Client: My target is the YfbM protein from Betaproteobacteria: MSMIGNFLAVPQEELSALFDTPENIGSTLYEKHSDNVVDLDKAWHAIHFVLTGEQYGGAPPLANAVFGEAPIGEEDVGYGPALGTQAESVKQIAEAICAIEENDFRKRIDIPALSEAEIYPSIWDEGPEAADYITDYFKELQSFYKDAAQNNMAVITFIN

My starting antibody Fv, numbered sequentially along each chain, is: VH: QVQLVQSGAEVKKPGSSVKVSCKASGYDFTNYFMHWVRQAPGQGLEWIGVIAIAFGMTAYNQKFKGRATITADKSTSTAYMELSSLRSEDTAVYYCARQGTYTGGPPGALDVWGQGTLVTVSS VL: QIQLTQSPSSLSASVGDRVTITCSASSSVKYMYWYQQKPGKAPKAWIYKTSNLASGVPSRFSGSGSGTDYTLTISSLQPEDFATYYCQQNSDIIFTFGGGTKVEIK

This is the structural model for those sequences.
């Protein structure tokens, strides 16, 4: 079983239209913008835990970096609905996430704690590469939010 | 203090749907996963699925995929499980159960259970 | 999906007996969880993460195992221990339960 964390930057007005007409979410993610989706593979849960200290919750802005602010309707796009984050909130997330230096993020990674908290996927203590894997995708997430914020974009997040 | 209170027993006809509610109190509803588990009379426990309340992720037992829908309403701290196309073999007690987290409850275990909702499917 | 096979499906024992219940997984799992259920009641979390006792569980209970093979042991069975016990795994968010082991008075 594989659960992939996916991220898509869209203009704010497109996100607003999706909240008004959420039945369009499937075609938006899998047709209109399918080539523009960035994924964090299976690293999304570990990144969330490292950023917030929580399995599923945490304090904004960092708590919304992986999962988003609000669901876009109820349509299942893989493992539940997609979530949206307003362009103004994206700027706050980008500021917070980009303030964390790569080496500081890596130092936060506690492999025993990931296993104890049963962070998906249950493989974190099976090899020496886990911290590099998590850190590499964190850097991709930083780049994603930096670019989205610079372009005044909103963000859609979903797991498939 | 921490509790899950489920909606009352239901009698349904084959082919219909049932929606069971589960109201949480005494803890931060959004910080936990909520599971649904059923038990047919004289039988074992059968996992239906889960919702991660904070971000709306759901996962289902393959047996129920396409028939079961798990949702949550954060504003009322209430989870729901709807089962469609009911058959007589769906007669069971349906439980909601909270999954403990790293910081709250026994991690990974279903640490708090609702009282159960009997759903009887008969013609 | 990982299948859990509990053994035995039922057993009869006397107060004071040592009781062992086994749970075998179809593939390796990280942890095993155990629940106690009495008739007409919801299950209770009993053992979590293989060997940790839930709050209020007597020290005569223990859990052990790794990989595919896990056990729940009662060192000296007491009258209140007559119940059905379920094992459960949650690898990668998907839960499965064992078929249960009913412990009855002899």
């Amino acid at each position: 079983m594989s659960m992939i964390g996916n991220f898509l930057a869209v203009p704010q007005e497109e996100l607003s239209a999706l909240f008004d007409t959420p039945e369009n979410i499937g075609s938006t993610l899998y047709e209109k913008h399918s080539d523009n989706v960035v994924d964090l593979d299976k690293a999304w849960h570990a990144i969330h835990f490292v950023l917030t200290g929580e399995q599923y919750g945490g304090a904004p802005p960092l708590a919304n970096a992986v999962f988003g602010e609000a669901p876009i309707g109820e349509e299942d796009v893989g493992y539940g609905p997609a979530l949206g984050t307003q362009a103004e909130s994206v700027k706050q997330i980008a500021e917070a996430i980009c303030a964390i230096e790569e080496n500081d993020f890596r130092k936060r990674i506690d492999i025993p704690a990931l296993s104890e908290a049963e962070i998906y996927p249950s493989i974190w203590d099976e090899g020496p590469e886990a911290a590099d894997y998590i850190t590499d995708y964190f850097k991709e997430l930083q780049s994603f939010y930096k670019d989205a914020a610079q372009n005044n974009m909103a963000v859609i997040t979903f797991i498939n | 203090q921490v509790q899950l209170v489920q909606s009352g027993a239901e009698v349904k006809k084959p082919g219909s749907s049932v929606k069971v509610s589960c109201k949480a109190s005494g803890y931060d509803f959004t910080n936990y996963f909520m599971h649904w588990v059923r038990q047919a009379p004289g039988q074992g426990l059968e996992w239906i699925g889960v919702i991660a309340i904070a971000f709306g992720m759901t996962a289902y037992n393959q047996k129920f995929k396409g028939r079961a829908t798990i949702t949550a309403d954060k504003s009322t701290s209430t989870a729901y499980m709807e089962l469609s196309s009911l058959r007589s073999e769906d007669t069971a007690v349906y439980y909601c159960a909270r999954q403990g987290t790293y910081t709250g409850g026994p991690p990974g275990a279903l640490d708090v259970w609702g009282q159960g909702t009997l759903v009887t499917v008969s013609s | 999906q990982i299948q859990l096979t509990q053994s035995p499906s039922s057993l009869s024992a006397s107060v004071g007996d040592r009781v062992t219940i086994t749970c075998s997984a179809s593939s390796s799992v990280k942890y095993m969880y155990w629940y106690q259920q009495k008739p007409g009641k919801a299950p209770k979390a009993w053992i979590y993460k293989t060997s940790n006792l839930a709050s209020g569980v007597p020290s005569r209970f223990s859990g052990s195992g790794s990989g595919t093979d896990y056990t729940l042991t009662i060192s000296s069975l007491q009258p209140e221990d007559f119940a059905t016990y379920y094992c459960q795994q949650n690898s990668d968010i998907i839960f499965t339960f064992g078929g249960g082991t009913k412990v009855e008075i002899k």

How does it sit?

Consultant: Every structure, gain, loss and tie here is a computational estimate, not a measurement. Heavy F33, A54 and F55 gather around target Y56, while heavy M57 and T58 meet target Y79. Light Y33 and N90 hydrogen-bond to target E118, and light K30 and K49 form salt bridges with target D125 and E116, respectively. Light D92, I93 and I94 cover target Y120 to S122 and the target's N-terminal methionines.

Client: How does binding shift, if at all, with light I93→F?

Consultant: It is predicted to hold level, so the edit is left out. In CDR-L3, isoleucine touches target M3 and Y120. The larger ring also reaches target W44 and H45, without evident benefit.

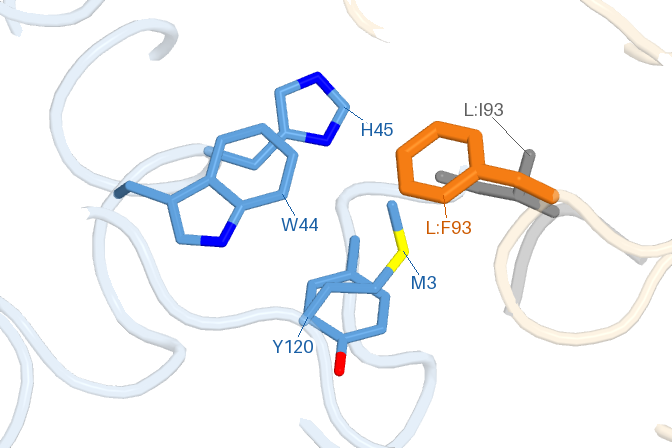
Light I93→F beside target M3, W44, H45 and Y120, with the old side chain gray, the new orange and the target blue. Only one of the repeated predictions is pictured each time, with dashes for its possible hydrogen bonds; the discussion ignores those that don't recur across predictions.

Client: Characterise the effect of heavy F55→V.

Consultant: Favourable: predicted binding improves, and this candidate becomes the current lead. Valine keeps this CDR-H2 position against target Y56 and F67. Heavy A52 and M57 now reach Y56 as heavy T101 leaves it, and M57 adds target M3. A smaller side chain may let the loop settle closer.

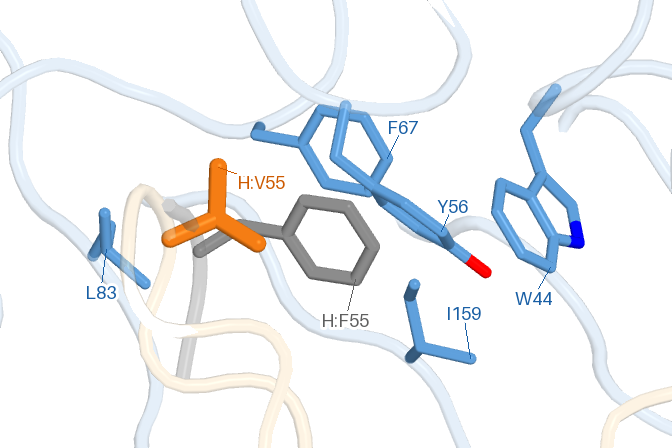
Heavy F55→V among target W44, Y56, F67, L83 and I159.

Client: Identify the impact of heavy F33→Y/Y102→W.

Consultant: Computed binding strength increases, and both edits join the current lead. In CDR-H1, tyrosine keeps the contact with target Y56 and adds a hydrogen bond to it. In CDR-H3, tryptophan retains target A117 but gives up Q55 and E116. The new bond may help, but neither edit can be credited alone.

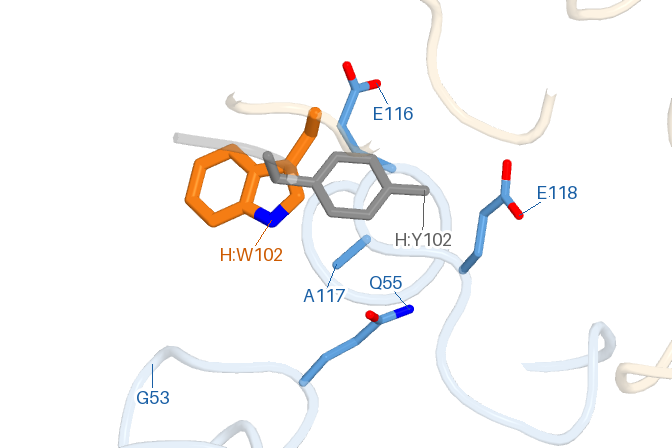
Heavy Y102→W near target Q55, E116 and A117.

Client: Is it true that heavy T101→G/W102→D would leave binding unaffected?

Consultant: Yes, essentially, in the prediction; the current lead stays. Heavy 101 has no stable target contact either way. Aspartate loses tryptophan's contact with target A117, while light Y31 picks up target E118. These CDR-H3 side chains seem to contribute little.

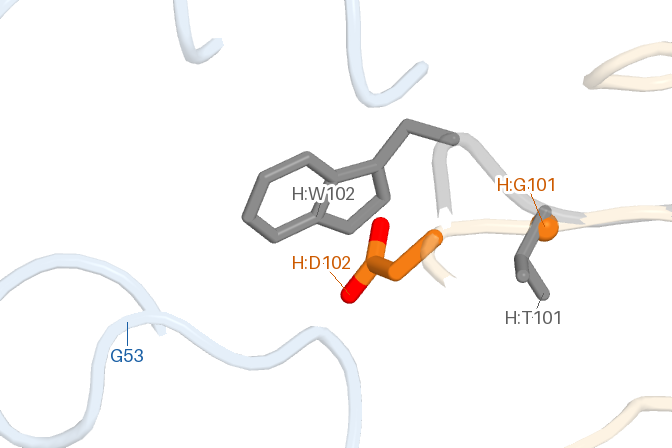
Heavy T101→G/W102→D near target G53, with the old binder laid onto the new pose.

Client: True or false: heavy Y33→N would boost affinity.

Consultant: True, predicted affinity goes up, making this the current lead. Asparagine still touches target Y56 but loses the hydrogen bond, so that bond appears dispensable. Heavy M57 gains target W44 and light Y31 gains target E118, while heavy A59 leaves target Y79. Less bulk beside Y56 may again let neighbours fit better.

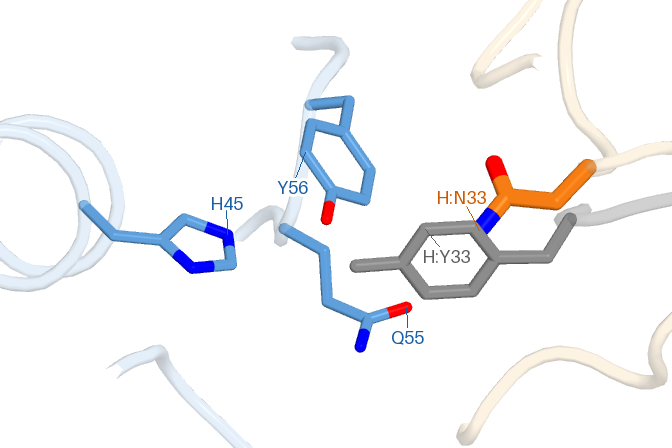
Heavy Y33→N beside target H45, Q55 and Y56.

Client: Could you tell me how binding shifts with heavy T58→D?

Consultant: It shifts sharply downward in the prediction, and threonine stays. Both residues make backbone-to-backbone hydrogen bonds with target Y79 and bond to the backbone of target G80. Aspartate, however, brings a negative charge close to target D76, so repulsion is the likely cost.

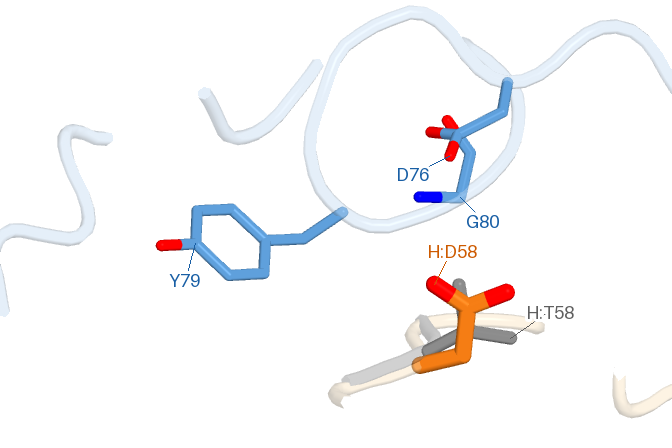
Heavy T58→D beside target D76, Y79 and G80.

Client: How would you characterise light K30→H?

Consultant: Neutral: modelled binding is about the same, and lysine stays. In CDR-L1, the salt bridge to target D125 becomes a hydrogen bond, with the ring resting against D125 and S122. These contacts may offset the lost charge pairing.

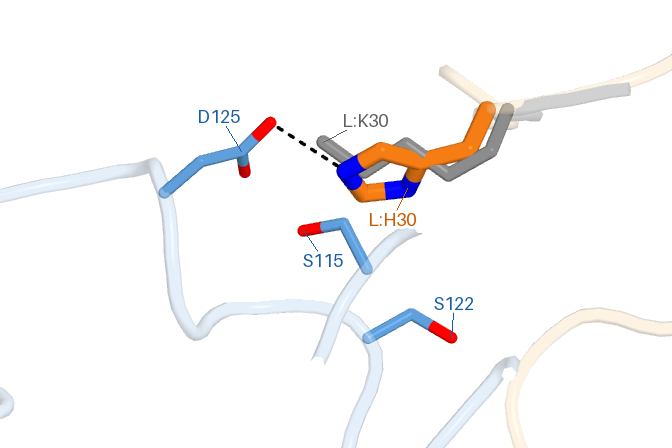
Light K30→H near target S115, S122 and D125.

Client: What is the impact of light I93→T on binding strength?

Consultant: It is predicted to decrease, so isoleucine stays. Threonine only grazes target M3 and Y120, where isoleucine sits snugly. Being smaller and more polar, it probably covers this hydrophobic patch less well.

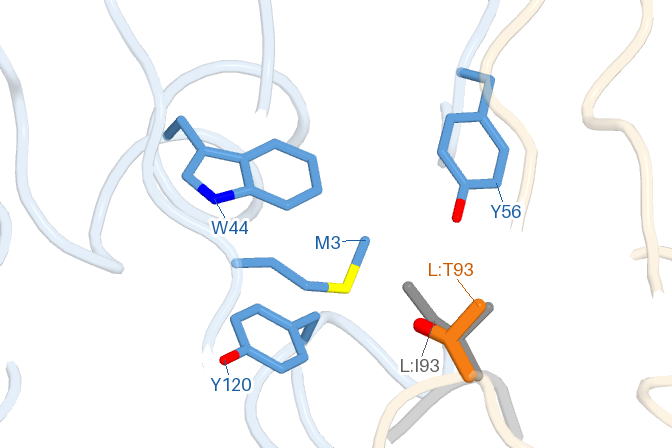
Light I93→T among target M3, W44, Y56 and Y120.

Client: Would light K49→V leave binding unaffected?

Consultant: No, binding is expected to drop, and the current lead stands. This CDR-L2 lysine hydrogen-bonds to the backbone of target E116, whereas short, nonpolar valine makes no lasting contact. Heavy W102 also loses target F49, and light Y31 loses target E118. A new hydrogen bond from heavy N33 to target Q55 apparently cannot compensate.

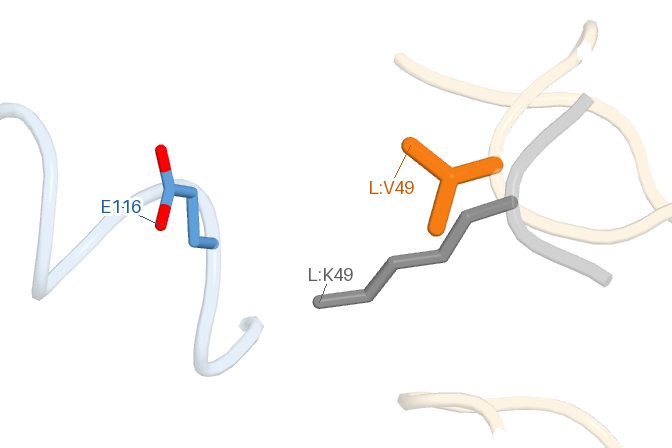
Light K49→V near target E116.

Client: True or false: heavy T58→R/W102→Y would raise affinity.

Consultant: False; computed affinity stays level, and neither edit is kept. Arginine retains the backbone bond to target Y79 and trades the G80 bond for a salt bridge with target E74 and contact with P81. Tyrosine exchanges target F49 for E116, bonding to its backbone, and heavy M57 loses target W44. Gains and losses may cancel, though this acidic loop seems to tolerate positive charge better than negative.

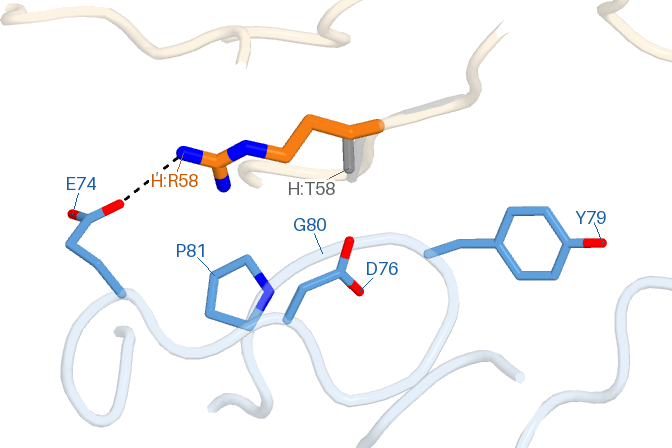
Heavy T58→R beside target E74, D76, Y79, G80 and P81.

Client: Does binding shift with heavy A52→I/light K30→R?

Consultant: No appreciable shift is predicted, so the current lead stays. Isoleucine touches target Y56 as alanine does, but heavy A54 and M57 lose that contact. Arginine preserves the salt bridge to target D125 and adds target S115. Each largely does its predecessor's job, though their separate effects are unknown.

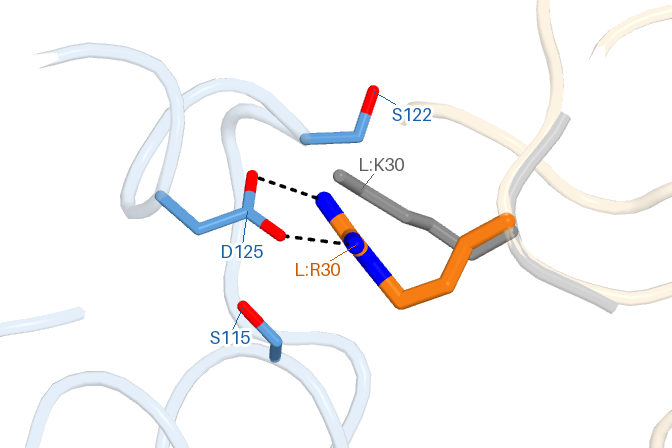
Light K30→R near target S115, S122 and D125.

Client: Characterise the effect of heavy G56→I.

Consultant: Neutral: predicted binding is essentially unaltered, and glycine stays. In CDR-H2, glycine skims target Y79, G80 and P81, while isoleucine rests against P81. There appears to be room for a side chain but little reward.

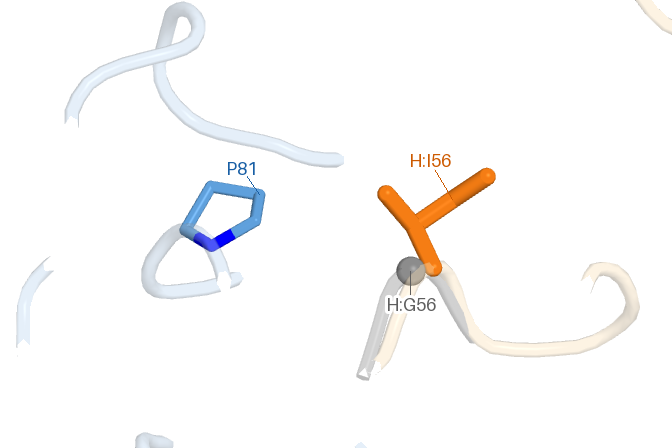
Heavy G56→I beside target P81.

Client: Identify the impact of heavy W102→L.

Consultant: Modelled binding strength is about the same, so tryptophan stays. In the current lead it lies against target F49; leucine meets target E116 and A117 instead. That fits a permissive position with no essential partner.

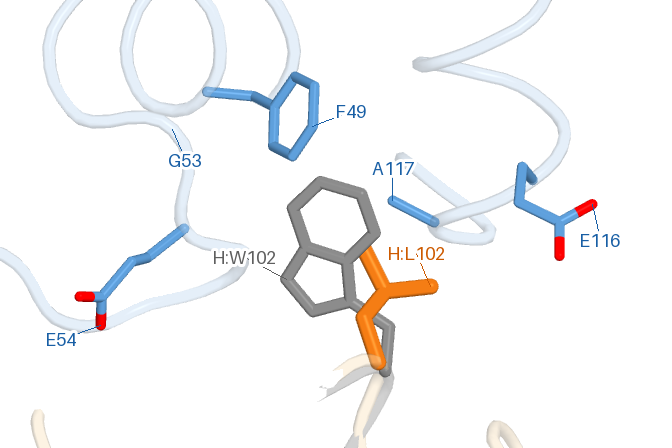
Heavy W102→L near target F49, E116 and A117.

Client: Is it true that light K30→Y would leave binding unchanged?

Consultant: No, predicted binding falls, and the edit is dropped. Tyrosine touches target S122 and D125 and hydrogen-bonds to D125 and the W124 backbone, but the salt bridge is gone. Histidine also loses that bridge without penalty, so charge alone is no explanation. Perhaps the larger, rigid ring fits less comfortably; the contacts don't settle it.

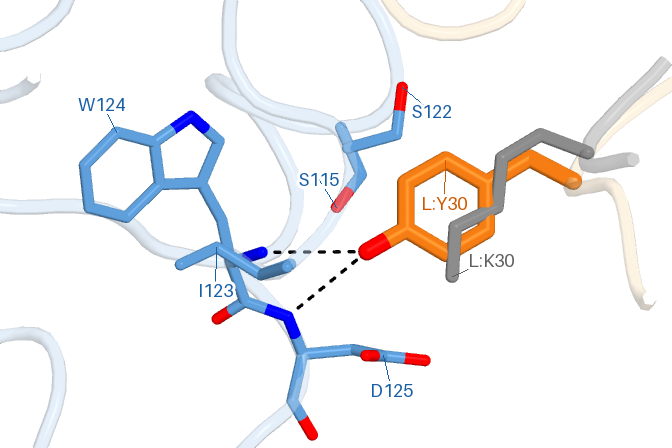
Light K30→Y beside target S122, W124 and D125.

Client: True or false: heavy G108→R/light I93→L would boost affinity.

Consultant: False; predicted affinity falls steeply, and neither is kept. The CDR-H3 glycine hardly reaches target E118. Arginine forms a salt bridge with it, but light Y31 and N90 lose their hold on that glutamate. Leucine keeps target M3 but loses Y120, and heavy M57 leaves target Y56. Arginine may displace better partners, although either edit could be responsible.

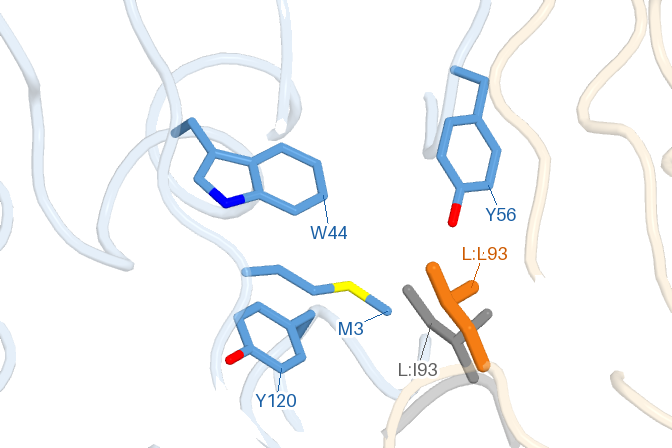
Light I93→L among target M3, W44, Y56 and Y120.

Client: How does binding shift, if at all, with light D92→S/I93→Y?

Consultant: It is predicted to shift far downward, so the current lead stands. Aspartate lies against target Y120 and P121 and hydrogen-bonds to the backbone and side chain of S122. Serine loses all this, merely brushing target M1. Tyrosine keeps target M3 but loses Y120, and contacts gained elsewhere do not rescue the pair. Since phenylalanine is tolerated at light 93 in the starting design, I suspect the missing aspartate, but no candidate isolates it.

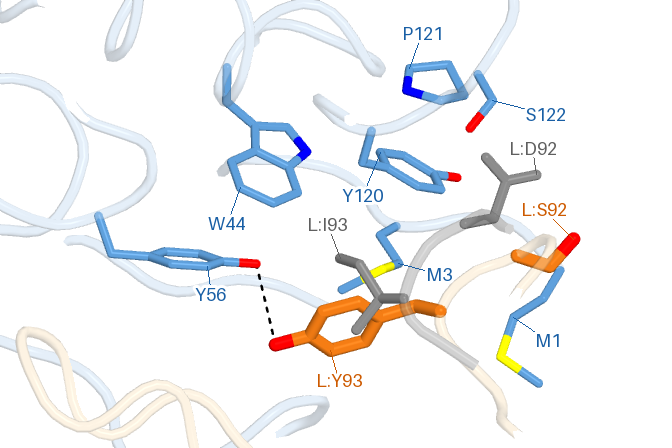
Light D92→S/I93→Y near target M1, M3, Y120, P121 and S122.

Client: Which candidate is best overall?

Consultant: The one carrying heavy F33→N/F55→V/Y102→W, which is predicted to bind far better than the start, with a confidently modelled interface: VH: QVQLVQSGAEVKKPGSSVKVSCKASGYDFTNYNMHWVRQAPGQGLEWIGVIAIAVGMTAYNQKFKGRATITADKSTSTAYMELSSLRSEDTAVYYCARQGTWTGGPPGALDVWGQGTLVTVSS VL: QIQLTQSPSSLSASVGDRVTITCSASSSVKYMYWYQQKPGKAPKAWIYKTSNLASGVPSRFSGSGSGTDYTLTISSLQPEDFATYYCQQNSDIIFTFGGGTKVEIK

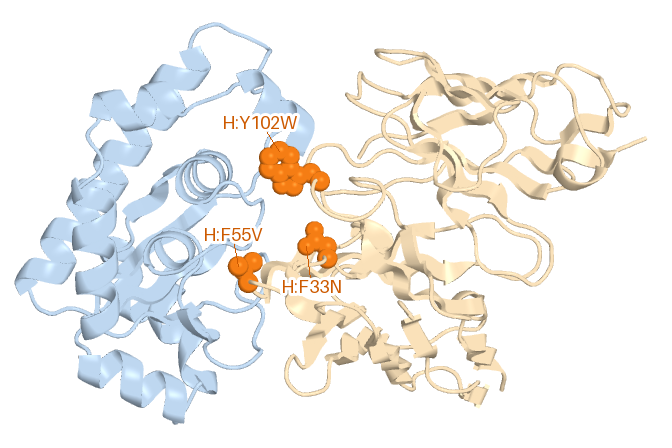
The final complex, with the target pale blue, the binder pale orange and side chains that differ from the start as orange spheres.

Client: What does this target want from a binder?

Consultant: The predictions favour compact side chains around target Y56, namely heavy N33 and V55, with hydrophobic heavy M57 reaching across target M3, W44, Y56, Y79 and I159. Heavy 58 pairs with the backbone of target Y79 and suits threonine; avoid negative charge there, beside target D76. Heavy 56, 101 and 102 appear tolerant.

On the light chain, they favour K49 bonding to target E116, and Y31, Y33 and N90 undisturbed around target E118. Light 30, facing target D125, accepts lysine, histidine or apparently arginine, while tyrosine fares worse. Light D92 is best retained against target S122, and light 93 prefers a hydrophobic side chain spanning target M3 and Y120, such as isoleucine or phenylalanine. Extra contacts alone promise no predicted gain, especially when they come at the expense of these.